Fitting a minibinder to a YqgF/RNase H-like domain

How does a small helical protein hold on to a surface where greasy side chains lie among polar and charged ones? Covering nonpolar groups is generally favorable, but a polar group that loses its water needs a new partner. That is the problem posed by this site on a YqgF/RNase H-like domain-containing protein from Acereae, where helices, a strand and a loop come together. All the structures and binding effects described here are computed, and none has been measured.

The target has this sequence: MKYLKPLDFYKEIFKDILIKKDLKLGRLLGLDVSDKYVSLALSDWKNLTALPLRALDRQENNLSSMAADIFQSLILEHNIVGFVVGTKYCSHIIFIDNLCKTGKFEGLKYTLWDCAITSKNAEFVFKQHLKFILENLPLPQDLDMSQTIMEKCYAVCALQGYLDITNKMVEEDWD

The starting binder, 65 residues long, has this one: MSLDDELDEMLSADWTEEQAEVASAIVKKVREFRKANSDDDDDEIEEELAKLAKFLYNFIKLVFP

Predicted structure:
Amino acid sequence: MKYLKPLDFYKEIFKDILIKKDLKLGRLLGLDVSDKYVSLALSDWKNLTALPLRALDRQENNLSSMAADIFQSLILEHNIVGFVVGTKYCSHIIFIDNLCKTGKFEGLKYTLWDCAITSKNAEFVFKQHLKFILENLPLPQDLDMSQTIMEKCYAVCALQGYLDITNKMVEEDWD
Amino acid sequence: MSLDDELDEMLSADWTEEQAEVASAIVKKVREFRKANSDDDDDEIEEELAKLAKFLYNFIKLVFP
């Protein structure tokens, strides 16, 4: 996998829209790595909305050996063309490096996105969704339920923050 | 998708018993919010509730596999 700065990643992923303005894009995978979970989110087919996809338990046996196969299957199933990696936790650095060492993701591009600093609106909306869940739904009793849901779903915030900015850029470039 | 389409999908999905309980609670609460805000800017509220419903549909699958 190759890191691109957010603007270079935008240009690489959306270059056909910038040139032709007619081409349908593949989807983006949101990724946020906490101590306990790898949060995964997927963009819709229009690349407008980020949705929860999966949370991988980092404490389960064999995750490190299975991770490459899981991501390869997701890339094929969903036509994933790039990763948007959240920086809420520092655990993403080693996790991405381990995926790179497999040699199975050559040519895949990724960028880093800090939703808390750059995407205040997306983070606010995500927190409102969490508030709804915690206040209104019949959830299992757990002392850390709020933190658990945050860690499982935060990739949505990272991806949505990036999509909000790129959709503004596409709209401005279209004119 | 419209909010009605999102709620119809929520009710028609092949849920387990635990998922169905959460799905029913979601539909009930989203309809309450819709009704409570029916006199405001309806298009914006409809869009926000539809986004919430779509998020929550995927949330059920993630938390209650």
């Amino acid at each position: 996998m190759k890191y691109l700065k957010p603007l270079d990643f935008y240009k690489e992923i959306f270059k056909d829209i910038l040139i032709k303005k007619d081409l349908k894009l593949g989807r983006l995978l949101g990724l946020d790595v906490s101590d306990k979970y790898v949060s995964l989110a997927l963009s819709d087919w229009k690349n407008l909305t980020a949705l929860p996809l999966r949370a991988l338990d980092r404490q389960e046996n064999n995750l490190s050996s299975m991770a490459a196969d899981i991501f390869q299957s997701l890339i094929l199933e969903h036509n994933i063309v790039g990763f948007v990696v959240g920086t809420k936790y520092c655990s993403h650095i080693i996790f991405i490096d381990n995926l790179c060492k497999t040699g199975k993701f050559e040519g895949l591009k990724y960028t880093l996105w800090d939703c808390a600093i750059t995407s205040k609106n997306a983070e606010f909306v995500f927190k409102q969704h969490l508030k709804f869940i915690l206040e209104n739904l019949p959830l299992p009793q757990d002392l850390d339920m709020s933190q658990t849901i945050m860690e499982k779903c935060y990739a949505v915030c990272a991806l949505q923050g990036y999509l909000d900015i790129t959709n503004k850029m596409v709209e401005e470039d279209w004119d | 998708m419209s909010l009605d389409d999102e709620l119809d999908e929520m009710l028609s999905a092949d849920w387990t018993e635990e998922q169905a309980e959460v799905a029913s609670a979601i539909v009930k609460k989203v309809r309450e919010f819709r009704k409570a805000n029916s006199d405001d800017d309806d298009d914006e509220i409809e869009e926000e509730l539809a986004k919430l419903a779509k998020f929550l549909y995927n949330f059920i699958k993630l938390v209650f596999p």

The binder faces the target with its second and third helices and the short loop at its end. Each candidate is made by mutating the best design so far, the incumbent, and is judged against it.

What happens with F55A+N58R, both in the binder's third helix? Binder F55 rests against target P52, F126, H129 and V156, while binder N58 touches target P52. The candidate scores far below the starting design, which stays the incumbent. No reliable bound arrangement emerges, so there are no new contacts to read. Losing a large ring is a plausible cause, but its effect cannot be separated from that of the arginine.

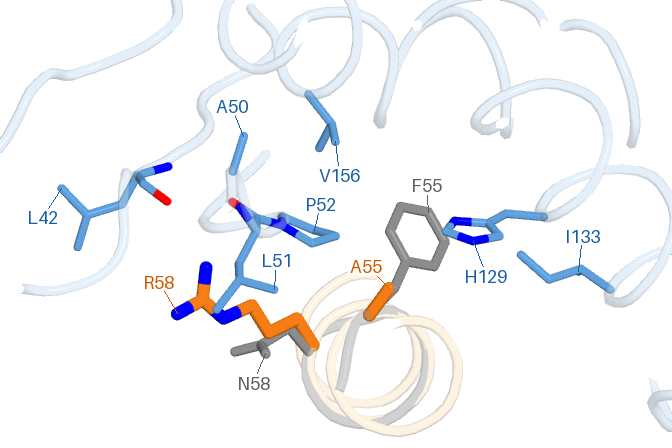
F55A+N58R is laid onto the earlier design's pose, with old side chains gray, new ones orange and target residues, including P52, H129 and V156, blue. These views use one predicted model apiece and draw its polar contacts as dashes; the discussion ignores those that don't recur across predictions.

What does A25I do in the second helix, where the binder's alanine touches P138 in the target's loop? This candidate is predicted to bind more tightly and becomes the incumbent. The isoleucine still meets P138, and binder F59 gains contacts with target L137 and C153. A larger nonpolar side chain probably covers the proline better, and may also adjust how the neighboring helix sits.

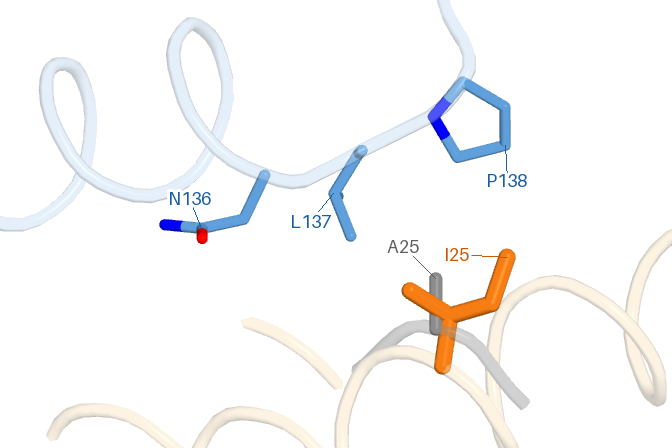
A25I is shown with target N136, L137 and P138.

How does L56F fare, given that this third-helix leucine lies against target F132 and I133? The predicted loss is large, and the leucine stays. The ring reaches the same partners and binder I25 picks up target L137, but binder L52 loses target F132 and binder F59 loses target L137. The extra bulk seems to disturb the packing around it.

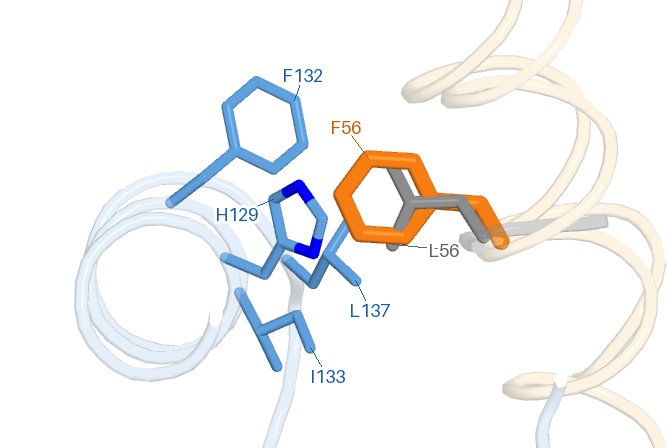
L56F appears among target H129, F132, I133 and L137.

And L52F, one helical turn away, where the binder's leucine contacts target H129 and F132? It scores below the incumbent and is dropped. The phenylalanine keeps those contacts, while binder F55 parts from target F126. A rigid ring here may nudge its neighbor out of position.

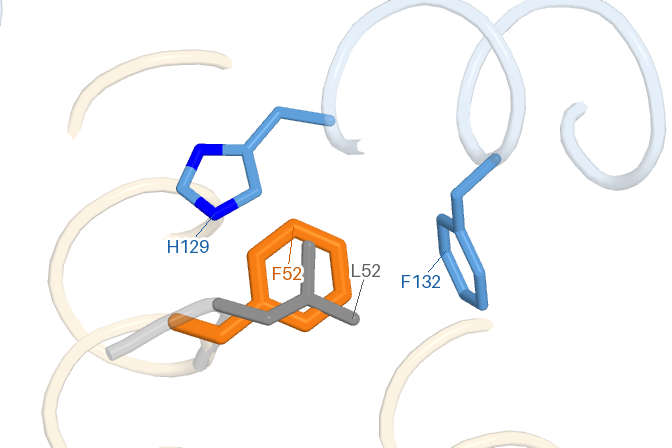
L52F is drawn beside target H129 and F132.

What comes of F64Y in the binder's terminal loop, where the incumbent's phenylalanine only grazes target L139? The result is a predicted gain, and the mutation joins A25I in the incumbent. The tyrosine forms a hydrogen bond to the backbone of target P138 and lies against P138 and P140. Its hydroxyl probably gives a loosely placed ring a definite anchor on the target's loop.

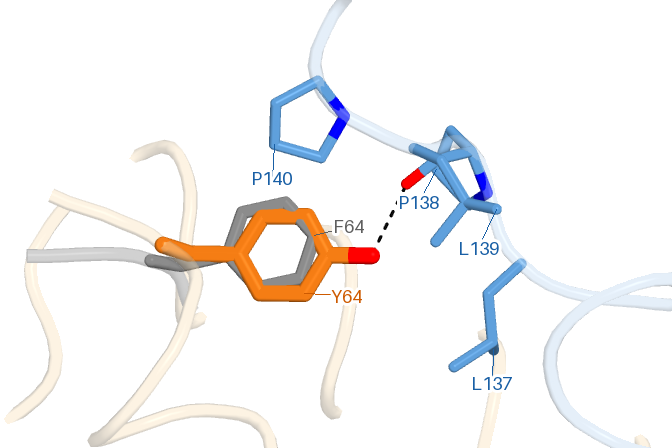
F64Y is shown with target L137, P138, L139 and P140.

Where does L62E lead, when this third-helix leucine sits against P52 and R54 on the target's strand? The candidate scores far below the incumbent and is set aside. It cannot be placed on the target with confidence. Although glutamate could in principle pair with the target's arginine, the likelier reading is that this position needs nonpolar packing and that stripping water from a carboxylate costs too much.

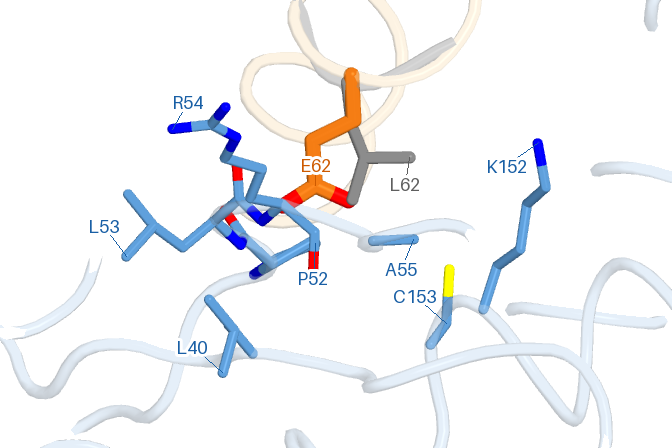
L62E is laid onto the earlier design's pose, near target P52, R54, A55 and K152.

What about L52D, which puts aspartate where the binder's leucine meets target H129 and F132? Binding is predicted to be much weaker, so the incumbent stands. The aspartate makes a hydrogen bond to H129 but no longer touches F132, and binder I25 gains target L137. The new bond apparently cannot repay the lost nonpolar contact and the cost of partly burying a charge.

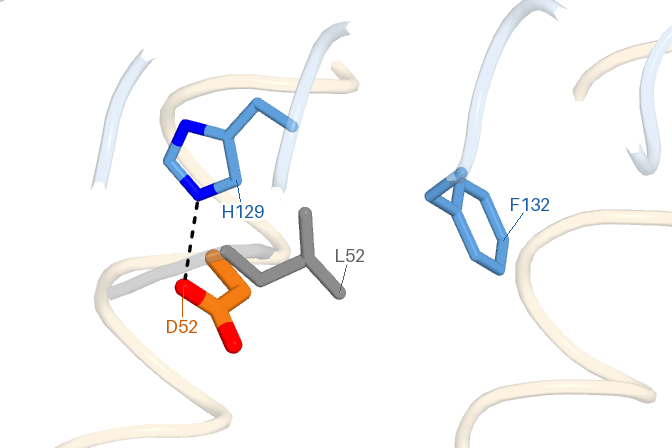
L52D appears next to target H129 and F132.

How does the design respond to E47F, at a third-helix glutamate with no lasting contact with the target? It scores about level with the incumbent, and the mutation is not kept. The phenylalanine finds no steady partner either, presumably because this position lies too far from the target.

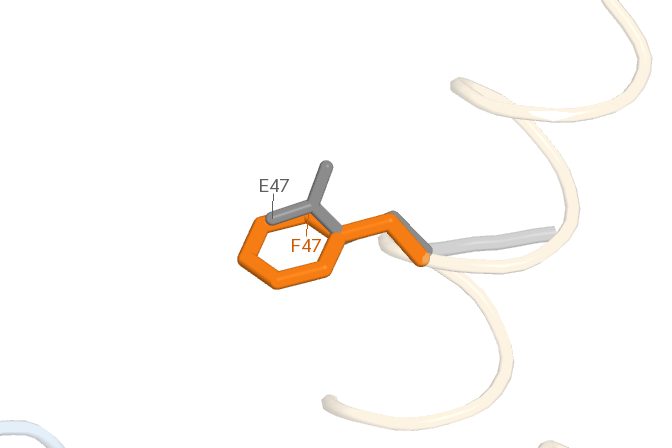
E47F is shown with no target residue close enough to be drawn.

What follows from F55Y, which adds a hydroxyl to the binder ring lying among target P52, F126, H129 and V156? A large predicted loss follows, and phenylalanine is retained. The tyrosine loses F126 while keeping the other partners, and binder F33 comes into contact with target F132. Unlike the tyrosine at binder position 64, this one makes no hydrogen bond to the target, which suggests a pocket with neither room nor a partner for the hydroxyl.

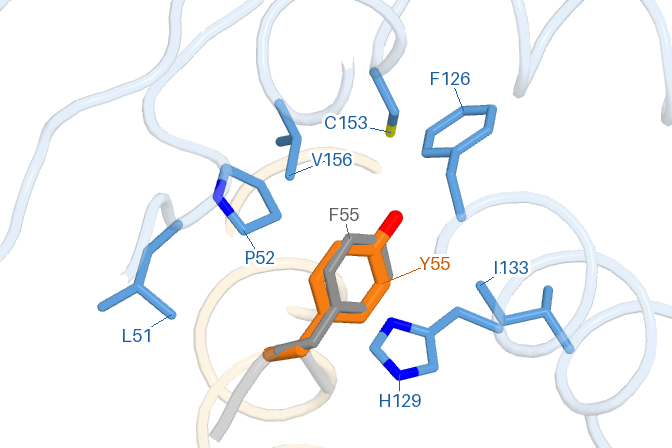
F55Y is drawn among target residues including P52, F126, H129 and V156.

What is the effect of K51R, at a third-helix lysine that just brushes target H129? Predicted binding is essentially unchanged, and the lysine stays. Arginine makes the same glancing contact, so exchanging one positive side chain for another at this edge seems to matter little.

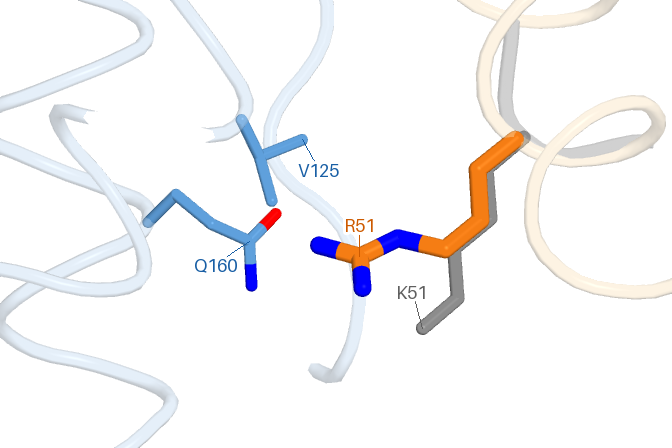
K51R appears with target V125 and Q160.

How does F55M compare, with a flexible chain replacing the binder ring that contacts target P52, F126, H129 and V156? It scores far below the incumbent and is discarded. No dependable model of the complex results. Methionine is nonpolar, so greasiness alone appears insufficient. Taken with the tyrosine and the alanine-containing candidate, this points to a need for the size and flat, nonpolar shape of phenylalanine.

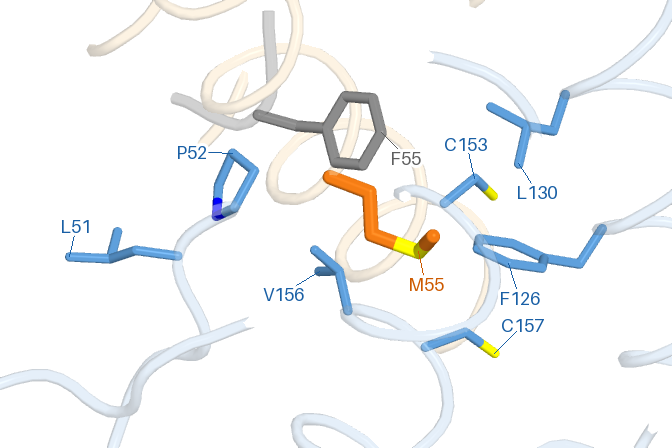
F55M is shown among target residues including P52, F126, L130 and V156.

What does I26V bring, trimming a carbon from the second-helix residue that leans on target L137? The prediction hardly moves, and isoleucine remains. Valine still reaches L137, although binder Y64 no longer packs against target P138. Either branched side chain seems adequate for this contact.

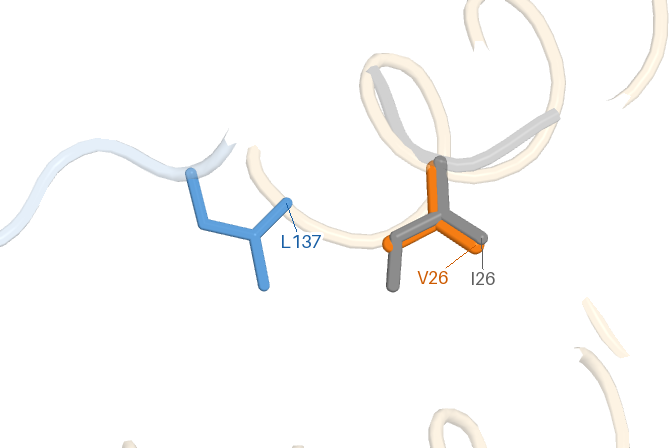
I26V is drawn beside target L137.

What happens with N58E+V63F in the third helix, where binder N58 now touches target L51 and P52, and binder V63 touches target P140? The pair is predicted to bind more tightly, and both mutations enter the incumbent. The glutamate keeps the asparagine's partners, while the phenylalanine spreads across target L139, P140 and M145. Packing is lost between binder K54 and target L51, and between binder Y64 and target P138. Wider nonpolar coverage by the ring is an appealing explanation, but neither mutation is tested alone, so the credit belongs to the pair.

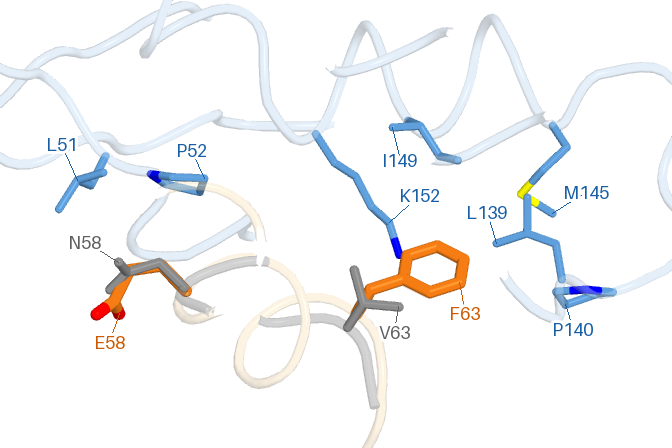
N58E+V63F appears with target residues including L51, P52, L139, P140 and M145.

And Y64V, at the binder tyrosine that hydrogen-bonds to the backbone of target P138? Here the predicted loss is large, and tyrosine keeps its place. Valine has no stable contact with the target. Its neighbors also rearrange: binder F59 trades target C153 for L139, binder F63 trades target L139 for I149 and C153, and binder L62 loses target K152. This fits the idea that the tyrosine's reach and hydroxyl hold this end of the binder in position.

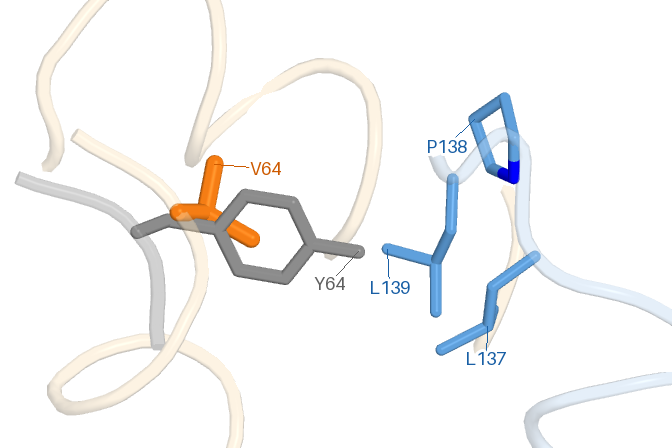
Y64V is shown near target L137, P138 and L139.

How does L52M+K54M fare, when binder L52 lies against target H129 and F132 and binder K54 scarcely reaches target L51? It scores about the same as the incumbent, and neither mutation is adopted. Binder M52 keeps the leucine's partners, and binder M54 settles against target L51. That added contact brings no evident benefit to the pair.

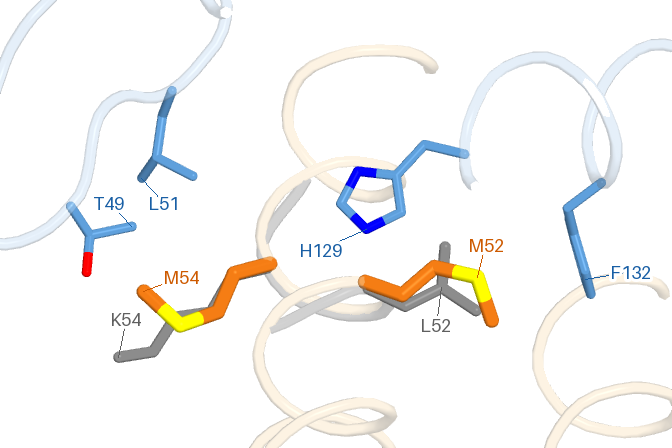
L52M+K54M is drawn with target T49, L51, H129 and F132.

What comes of K51R+K54M, at binder lysines that lightly touch target H129 and L51, respectively? There is no clear predicted gain or loss, so the incumbent is unchanged. The arginine forms a hydrogen bond to target T49, and the methionine contacts target T49 and L51. The contacts alone do not explain why these additions count for so little.

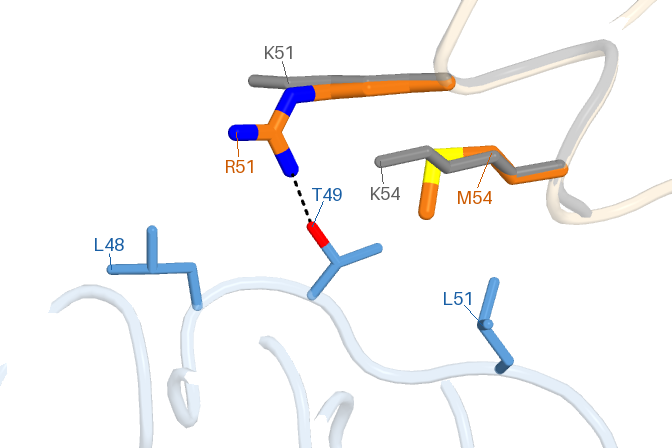
K51R+K54M appears beside target L48, T49 and L51.

What does L52M do by itself, at the binder leucine facing target H129 and F132? It is predicted to bind about as tightly as the incumbent, which keeps its leucine. Methionine preserves both contacts. Set beside the phenylalanine and aspartate results, this suggests that the position suits a medium-sized, nonpolar side chain without a ring.

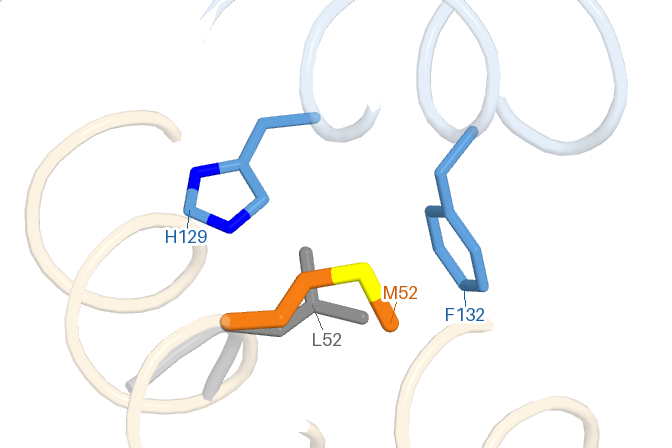
L52M is shown with target H129 and F132.

The best design overall is A25I+N58E+V63F+F64Y, which scores far above the starting binder and has a confidently predicted interface.

Its sequence is: MSLDDELDEMLSADWTEEQAEVASIIVKKVREFRKANSDDDDDEIEEELAKLAKFLYEFIKLFYP

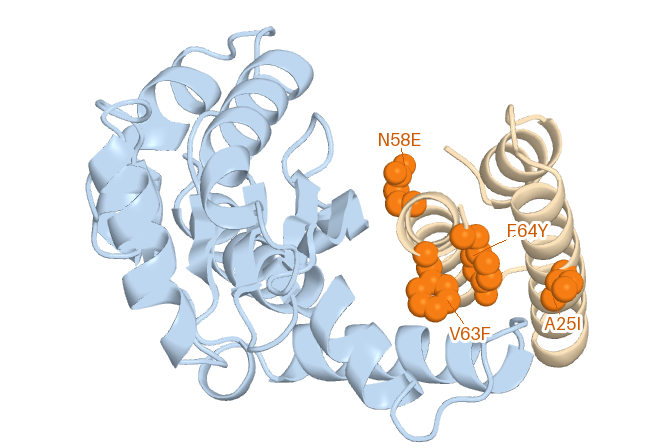
The whole final complex is shown with the target pale blue, the binder pale orange and the side chains that differ from the start as orange spheres.

So what does this target want from a binder? The predictions favor a closely fitted nonpolar face on the third helix. They call for phenylalanine at binder position 55, against target P52, F126, H129 and V156, with leucine or methionine at binder position 52 and leucine at 56 beside target F132. Binder L62 is favored over glutamate even though it lies against target R54 and K152. Binder F59 covers target I133, L137, I149 and C153, though no mutation tests it.

Along the target's loop, the predictions favor isoleucine at binder position 25, isoleucine or valine at 26, and a tyrosine at 64 that can hydrogen-bond to the backbone of target P138. Binder E58 and F63 are favored as a pair, while the changes tried at binder positions 47, 51 and 54 make little difference.

The changes to avoid, by these predictions, are a negative charge at binder position 52 or 62, an aromatic ring at 52 or 56, even a conservative replacement at 55, and a short nonpolar side chain at 64. A hydroxyl or extra bulk appears to help only where the target offers it a partner or room.